# Side-chain edits in a minibinder against a cob(I)yrinic acid a,c-diamide adenosyltransferase

The starting design is a helical minibinder of 66 residues with no reliably defined position on its target, cob(I)yrinic acid a,c-diamide adenosyltransferase from a Candidatus Aenigmatarchaeota archaeon. All structures and binding outcomes here are computed predictions, not experimental measurements.

Target sequence, possibly a single domain: MKPNIGAGDKGRTSLIGKNIDKTNLRISCIGNADELNAFLGLVRSRLSDDKRMTDINNALEKIQQDIFLIGSNLANIEYHKSIKKITMNHVKFLEDKLQLFEKELETLAKFILPGGTKTASLLHISRAVCRRLERNLHLLLKKGKIDESILSYVNRLSDLLFELARVVNKRSHVKEVEWVGRQ

Starting binder: SEKQEIMHEYAQELKDAGPDSEKIEEIAREVKKEFPSGSDVEEFLKIVRNKLPVQVYLIVKKVLEQ

Folding the sequences together gives this model.
Amino acid sequence: MKPNIGAGDKGRTSLIGKNIDKTNLRISCIGNADELNAFLGLVRSRLSDDKRMTDINNALEKIQQDIFLIGSNLANIEYHKSIKKITMNHVKFLEDKLQLFEKELETLAKFILPGGTKTASLLHISRAVCRRLERNLHLLLKKGKIDESILSYVNRLSDLLFELARVVNKRSHVKEVEWVGRQ
Amino acid sequence: SEKQEIMHEYAQELKDAGPDSEKIEEIAREVKKEFPSGSDVEEFLKIVRNKLPVQVYLIVKKVLEQ
């Protein structure tokens, strides 16, 4: 059966549409990564010269390098075999930081509202942007091949950004507001 | 697998509980009873982390790792 005649015009348009959608998803993921990285730059500008936050600032700088690498991996996935790739070692860095910073925090007993200091609030914005990137990467993975390590990285990063917002608030002596729904 | 299907059913119960931290803890305790092994706990926590808000994950992790 020829996929193109009659149904082919609609099928060719559909195939072209799918290719455009996949390309648009990839471009959207690259743009989402760039947006996330810009917000992390803004977070770091507010951490600048705060000696209490040097370890967080250093971790975020490393993360910004990794996000730039994600953008490069997404842009060049088929053309540049020599480009460094995001690996599970990058994910392990995030996991190690999660474990380290968790030690400063009390166990979360109730939901909290995102907020606190301006820096913590920007970290929560960054987390939300990171979650949007993750959803778009899931869609891209379903439609084509991307390295699963990229998705794992972005997934773990959103958790770390939540945790860092809590750490920033704690080190700044700002209480987080609990969500007080009816339950 | 059948184990994974049951884990996804628990994840759906957690999703349906929404921000009800007491209900989330209750569901997590049931998961702990059914899947007490460390490897099962890790597998379930991966499912929760991937599908649910981080605050749900943190509460579930607390219960399962106690």
């Amino acid at each position: 059966m020829k996929p193109n005649i009659g149904a082919g015009d609609k099928g060719r348009t559909s195939l072209i549409g799918k290719n455009i959608d996949k390309t648009n998803l990839r471009i959207s993921c690259i743009g989402n990564a760039d947006e996330l990285n810009a917000f992390l730059g803004l977070v770091r500008s507010r951490l600048s010269d705060d000696k209490r936050m040097t370890d967080i600032n250093n971790a975020l700088e490393k993360i910004q390098q990794d996000i730039f690498l994600i953008g490069s991996n997404l842009a060049n996935i088929e053309y540049h075999k020599s480009i460094k790739k995001i690996t599970m070692n990058h994910v392990k860095f995030l996991e190690d930081k999660l474990q380290l910073f968790e030690k400063e925090l009390e166990t979360l007993a109730k939901f909290i509202l995102p907020g606190g200091t301006k820096t913590a609030s920007l970290l929560h914005i960054s987390r939300a942007v990171c979650r949007r990137l993750e959803r778009n990467l899931h869609l891209l993975l379903k439609k084509g091949k991307i390295d699963e390590s990229i998705l794992s990285y972005v997934n773990r990063l959103s958790d770390l950004l939540f945790e860092l917002a809590r750490v920033v608030n704690k080190r700044s002596h700002v209480k987080e507001v609990e969500w007080v729904g009816r339950q | 697998s059948e184990k994974q299907e049951i884990m996804h059913e628990y994840a759906q119960e957690l999703k349906d509980a929404g921000p009800d931290s007491e209900k989330i803890e209750e569901i997590a305790r049931e998961v702990k009873k059914e899947f007490p092994s460390g490897s099962d706990v890790e597998e379930f926590l991966k499912i929760v982390r991937n599908k649910l808000p981080v605050q749900v994950y943190l509460i579930v992790k607390k219960v399962l790792e106690q």

Each mutant is built on and compared with the parent sequence, the best design up to that point. Residues cited with numbers up to 66 are the binder's, and higher numbers are the target's.

## 1. K62Q

With K62Q, predicted affinity stays roughly flat. The edit removes a positive charge from helix 4, but neither design settles on the target, so there are no dependable contacts to compare. Lys62 stays.

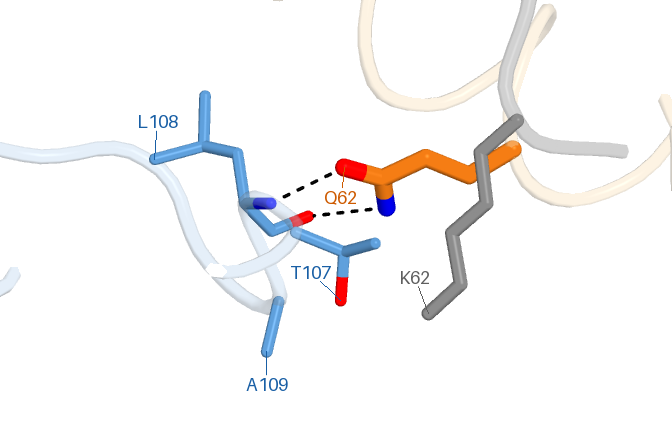
K62Q near target Thr107, Leu108 and Ala109, with the old side chain gray, the new one orange and target residues blue. Here and below, any dashes link polar atoms that lie close in one sampled model; a bond that most other predictions lack is treated as absent in the text.

## 2. E25H

For E25H, the predicted change in binding is an increase. The binder now takes up a defined position, with His25 on helix 2 resting against Ala109 in a target loop. A largely neutral ring may be easier to place there than a carboxylate that needs water. This mutant becomes the parent sequence.

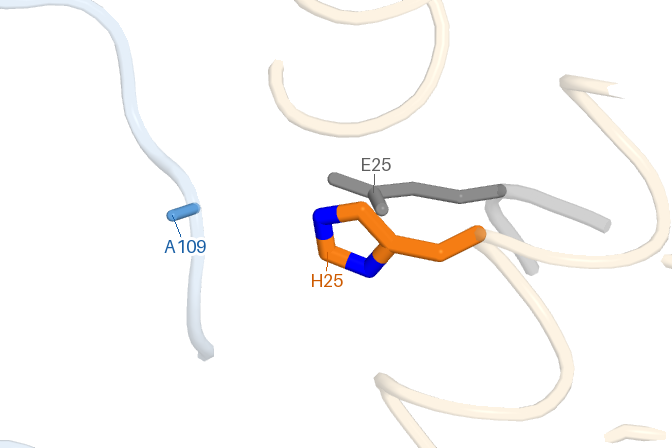
E25H beside target Ala109.

## 3. V54S

Versus the parent sequence, V54S is predicted to bind far worse. Val54 on helix 4 packs against target Asp159 and Phe162, whereas the serine mutant has no dependable placement. A small, polar side chain probably cannot replace valine's nonpolar cover of the phenyl ring. Val54 is kept.

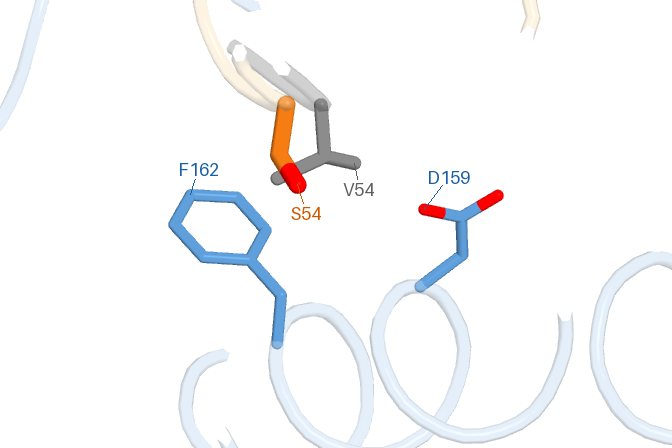
V54S overlaid on the parent's pose, with target Asp159 and Phe162.

## 4. P19R

P19R probably improves binding, according to the prediction. Like proline, arginine in this binder loop touches target Phe111 and Trp179, and its flat, charged tip is generally well suited to aromatic rings. The gain may also be indirect: Arg49 acquires a salt bridge to Glu102 and Ile59 meets Leu108, although the Lys61–Glu102 bridge and Lys62–Thr107 hydrogen bond disappear. Arg19 is carried forward.

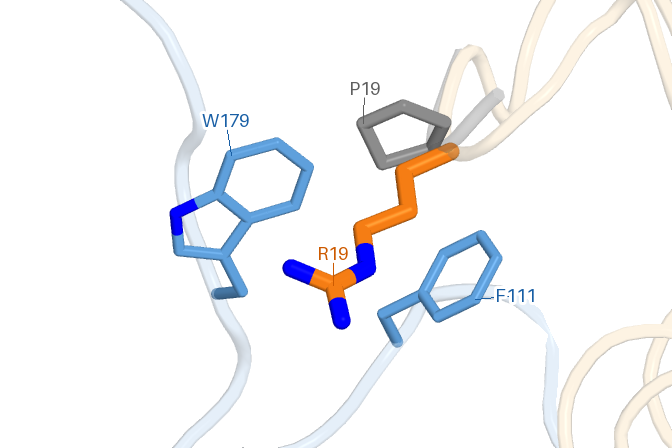
P19R with target Phe111 and Trp179.

## 5. R19Q

Per the model, R19Q probably impairs recognition of the target severely. Gln19 still touches both aromatic residues, but it is uncharged, and Arg49 loses its bridge to Glu102. Merely reaching the rings appears insufficient, so Arg19 stays.

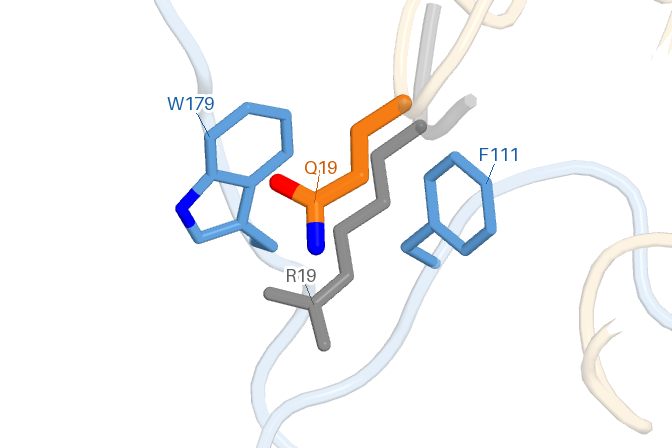
R19Q with target Phe111 and Trp179.

## 6. R19F

With R19F, predicted affinity falls steeply. Phenylalanine could in principle stack on Phe111 or Trp179, yet the binder loses its defined position. Arginine's charge or flexible reach may matter more than aromatic character. The edit is discarded.

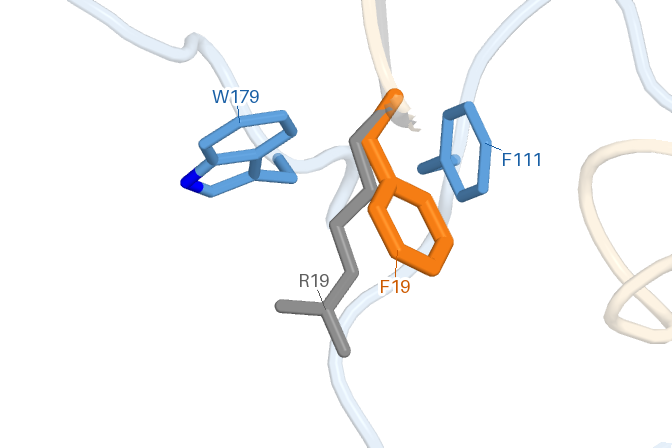
R19F overlaid on the parent's pose, with target Phe111 and Trp179.

## 7. R49N and V54A

The computed change in binding for R49N with V54A is a large decrease. In the parent sequence, Arg49 on helix 3 bridges target Glu102 and Asp159, while Val54 lies against Asp159 and Phe162. The mutant gives up both charge and nonpolar bulk and cannot be placed reliably. Either edit could be responsible, and neither is kept.

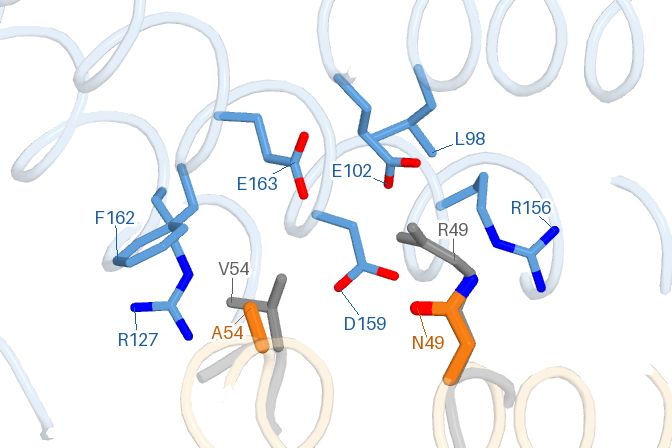
R49N and V54A overlaid on the parent's pose, with target residues including Glu102, Asp159 and Phe162.

## 8. R19N

Relative to the parent sequence, R19N is expected to bind much more weakly. Short, neutral asparagine has neither the reach nor the charge that arginine brings to Phe111 and Trp179, which may be why no clear binding position emerges. Arg19 remains.

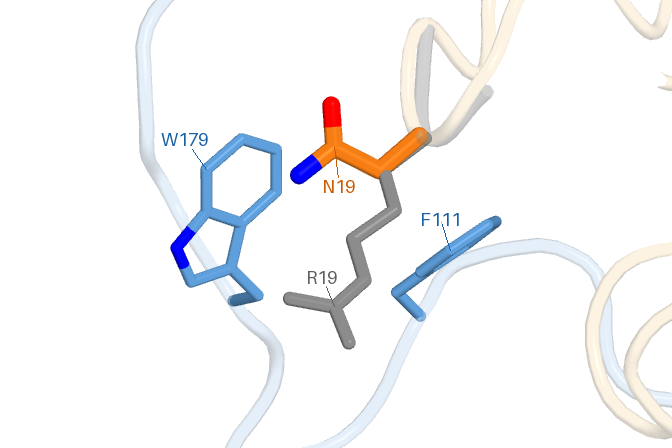
R19N with target Phe111 and Trp179.

## 9. L58F

L58F is predicted to improve binding. Leu58 on helix 4 touches only target Leu108 and Phe162. Phe58 adds Glu102, Leu105 and Glu163, and its backbone hydrogen-bonds to that of Leu108. The larger ring seems to fill the space between the target's loop and helices more completely.

Nearby, Tyr57 gains packing and a hydrogen bond with Glu102, and Lys61 regains its bridge to that residue. The Arg49–Asp159, Gln55–Leu108 and Ile59–Ala109 contacts are lost. Phe58 joins the parent sequence.

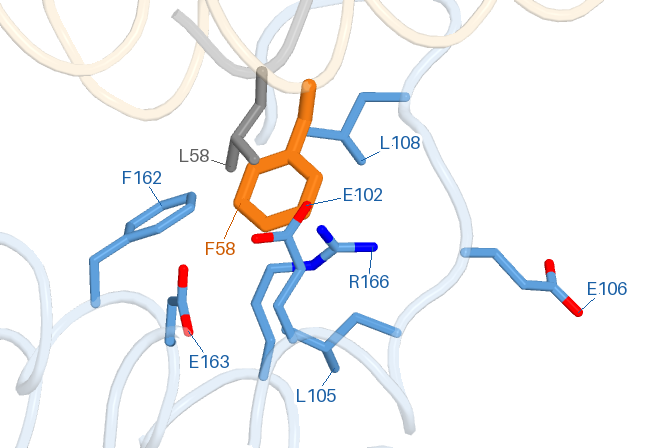
L58F among target residues including Glu102, Leu105, Leu108, Phe162 and Glu163.

## 10. R49Q

In the model, R49Q probably does major harm to target recognition. Arg49 now bridges Glu102 and Glu163, whereas Gln49 only grazes Glu102, and His25 also loses its packing against Ala109. This acidic patch appears to need a positive partner. Arg49 is retained.

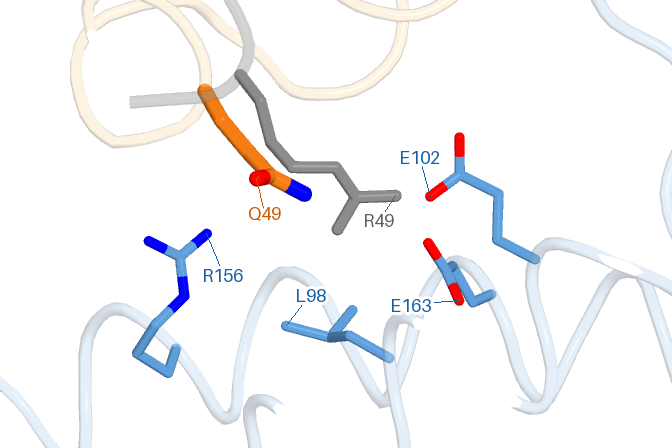
R49Q with target Leu98, Glu102, Arg156 and Glu163.

## 11. S21A and K62H

With S21A and K62H together, predicted affinity rises. Ser21 on helix 2 only brushes target Ala109, Lys110 and Phe111, while Ala21 packs against Phe111, a natural partner for a methyl group. His62 keeps lysine's contacts with Thr107, Leu108 and Ala109 and adds a hydrogen bond to Thr107. Both changes plausibly help, but their shares cannot be separated. Both are carried forward.

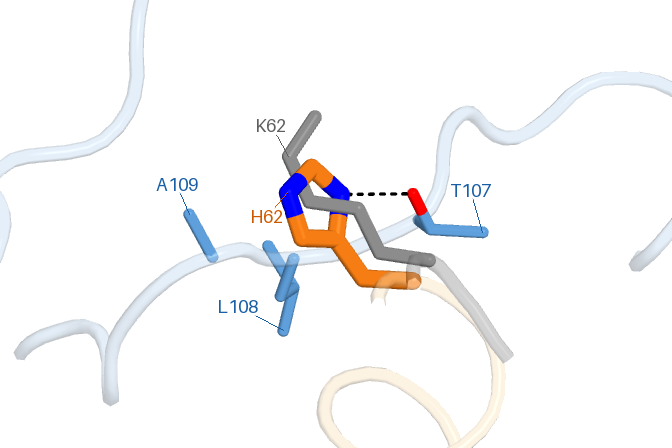
K62H with target Thr107, Leu108 and Ala109.

## 12. K61R

For K61R, the modelled change in binding is a sharp decrease. Arg61 on helix 4 preserves lysine's bridge to Glu102 and its contact with Thr107, and adds packing against Glu102. These contacts do not explain the loss. Lys61 stays.

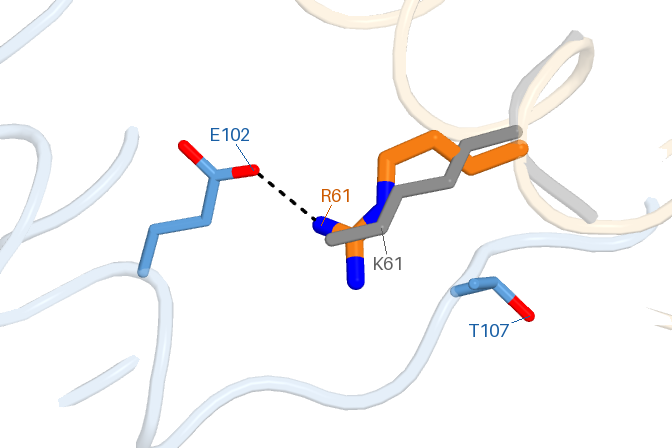
K61R with target Glu102 and Thr107.

## 13. K61L

Compared with the parent sequence, K61L is predicted to bind worse. Leu61 still touches Thr107 but cannot bridge Glu102, and a new contact between binder Asn50 and target Arg156 does not appear to compensate. Charge may contribute, but it cannot be the whole explanation, since arginine keeps it and fares worse still. The edit is dropped.

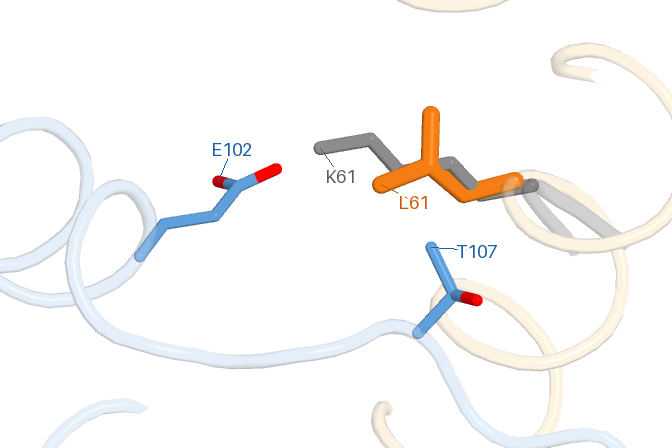
K61L with target Glu102 and Thr107.

## 14. R19D and F58H

R19D with F58H is expected to impair binding greatly. The binder shifts on the target. Asp19 still touches Phe111 and Trp179 and bridges Arg182, but the smaller, more polar His58 touches only Asp159 and Phe162, without the backbone bond to Leu108.

Arg49 trades Glu102 and Glu163 for Glu134 and comes close to the like-charged Arg131. His25 moves its hydrogen bond from the Ala109 backbone to Thr107. The new salt bridges apparently do not offset the losses, which cannot be assigned to one edit. Neither is kept.

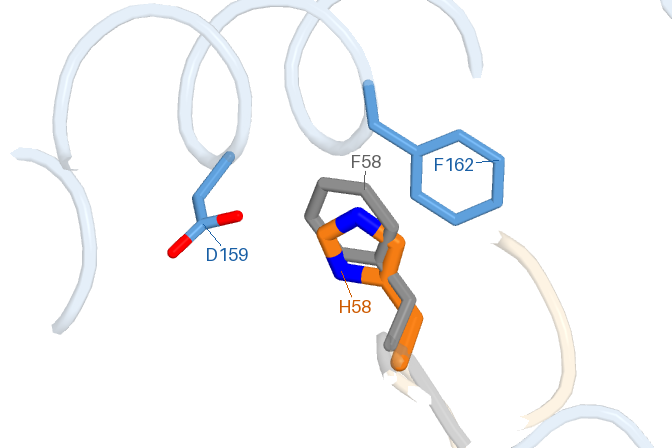
F58H with target Asp159 and Phe162, the parent binder overlaid on the mutant's pose.

## 15. R49V

By the model's account, R49V probably weakens recognition of the target drastically. Short, nonpolar Val49 makes only glancing contact with Asp159, and the bridges to Glu102 and Glu163 are gone. As with glutamine, the missing charge is a likely cause. Arg49 stays.

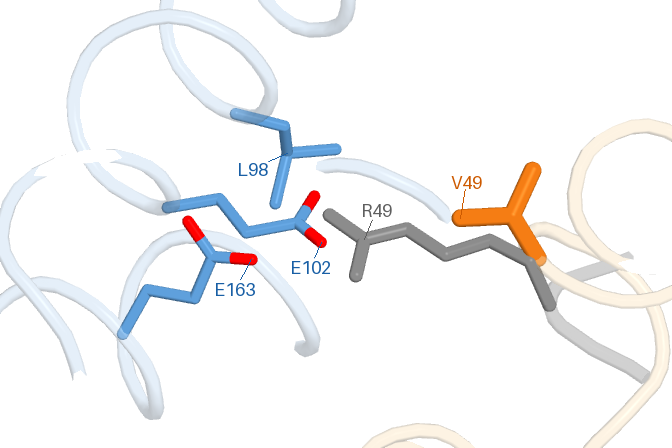
R49V with target Leu98, Glu102 and Glu163.

## 16. F58W

With F58W, predicted affinity is about level. Trp58 keeps all of phenylalanine's contacts, including the backbone bond to Leu108, and also reaches Thr107. The site seems to accept a larger ring without rewarding it, so Phe58 remains.

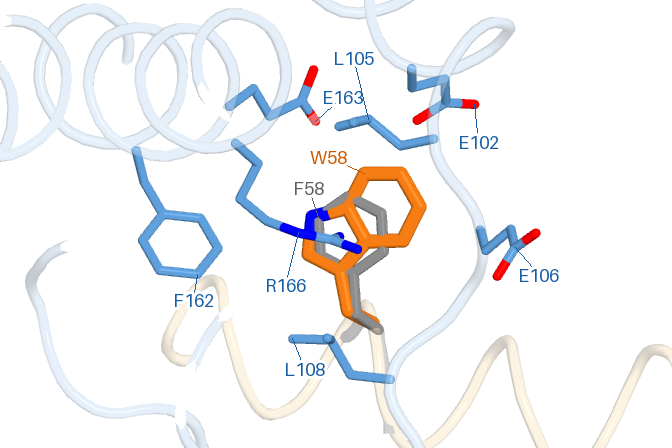
F58W among target residues including Glu102, Leu105, Leu108, Phe162 and Glu163.

## 17. A21D and R49M

The predicted change in binding for A21D with R49M is a decrease. Asp21 keeps the contact with Phe111 and adds a bridge to target Lys110. Met49 forfeits both of arginine's bridges and only skims Arg156, Asp159 and Glu163. The decline is milder than with glutamine or valine at position 49, but either the new bridge or methionine's length could account for that. Neither edit is adopted.

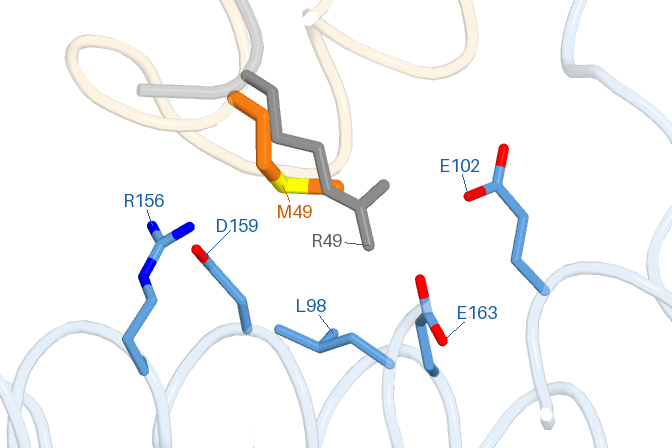
R49M with target Leu98, Glu102, Arg156, Asp159 and Glu163.

## What this target wants from a binder

The best design is mutant 11, which carries P19R, S21A, E25H, L58F and K62H. It has a confidently modelled interface and is predicted to bind far better than the starting design.

Final binder: SEKQEIMHEYAQELKDAGRDAEKIHEIAREVKKEFPSGSDVEEFLKIVRNKLPVQVYFIVKHVLEQ

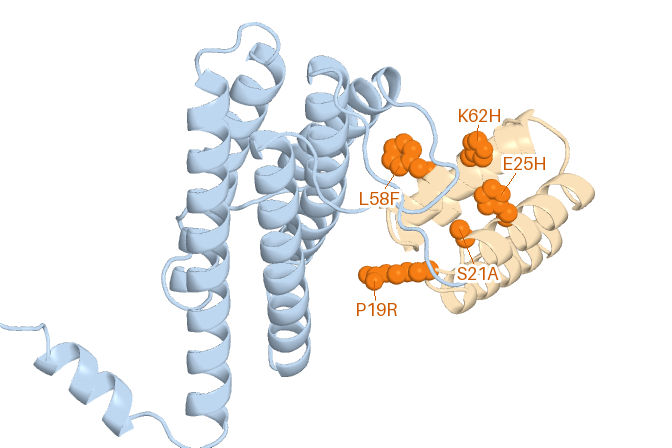
The final complex, with the target pale blue, the binder pale orange and side chains that differ from the start as orange spheres.

The predictions favor nonpolar packing from helix 4: valine at position 54 against target Phe162, and phenylalanine or tryptophan at 58 among Leu105, Leu108 and Phe162. Beside this core, they favor arginine at 49 to bridge Glu102 and Glu163, and specifically lysine at 61, which shares Glu102 with Tyr57.

Along the target's loop, they favor His25 hydrogen-bonding to the Ala109 backbone and, as a pair, Ala21 on Phe111 and His62 on Thr107. Arginine is the best residue tried at 19, against Phe111 and Trp179. Binder Ile24, Gln55, Val56 and Ile59 also surround Phe111, and Gln55 bonds to the Ile112 backbone, though these positions are not varied.

The predictions disfavor uncharged residues at 49, serine at 54, arginine or leucine at 61, and glutamine, asparagine or phenylalanine at 19. They also disfavor Asp19 combined with His58, which displaces the binder despite forming new salt bridges.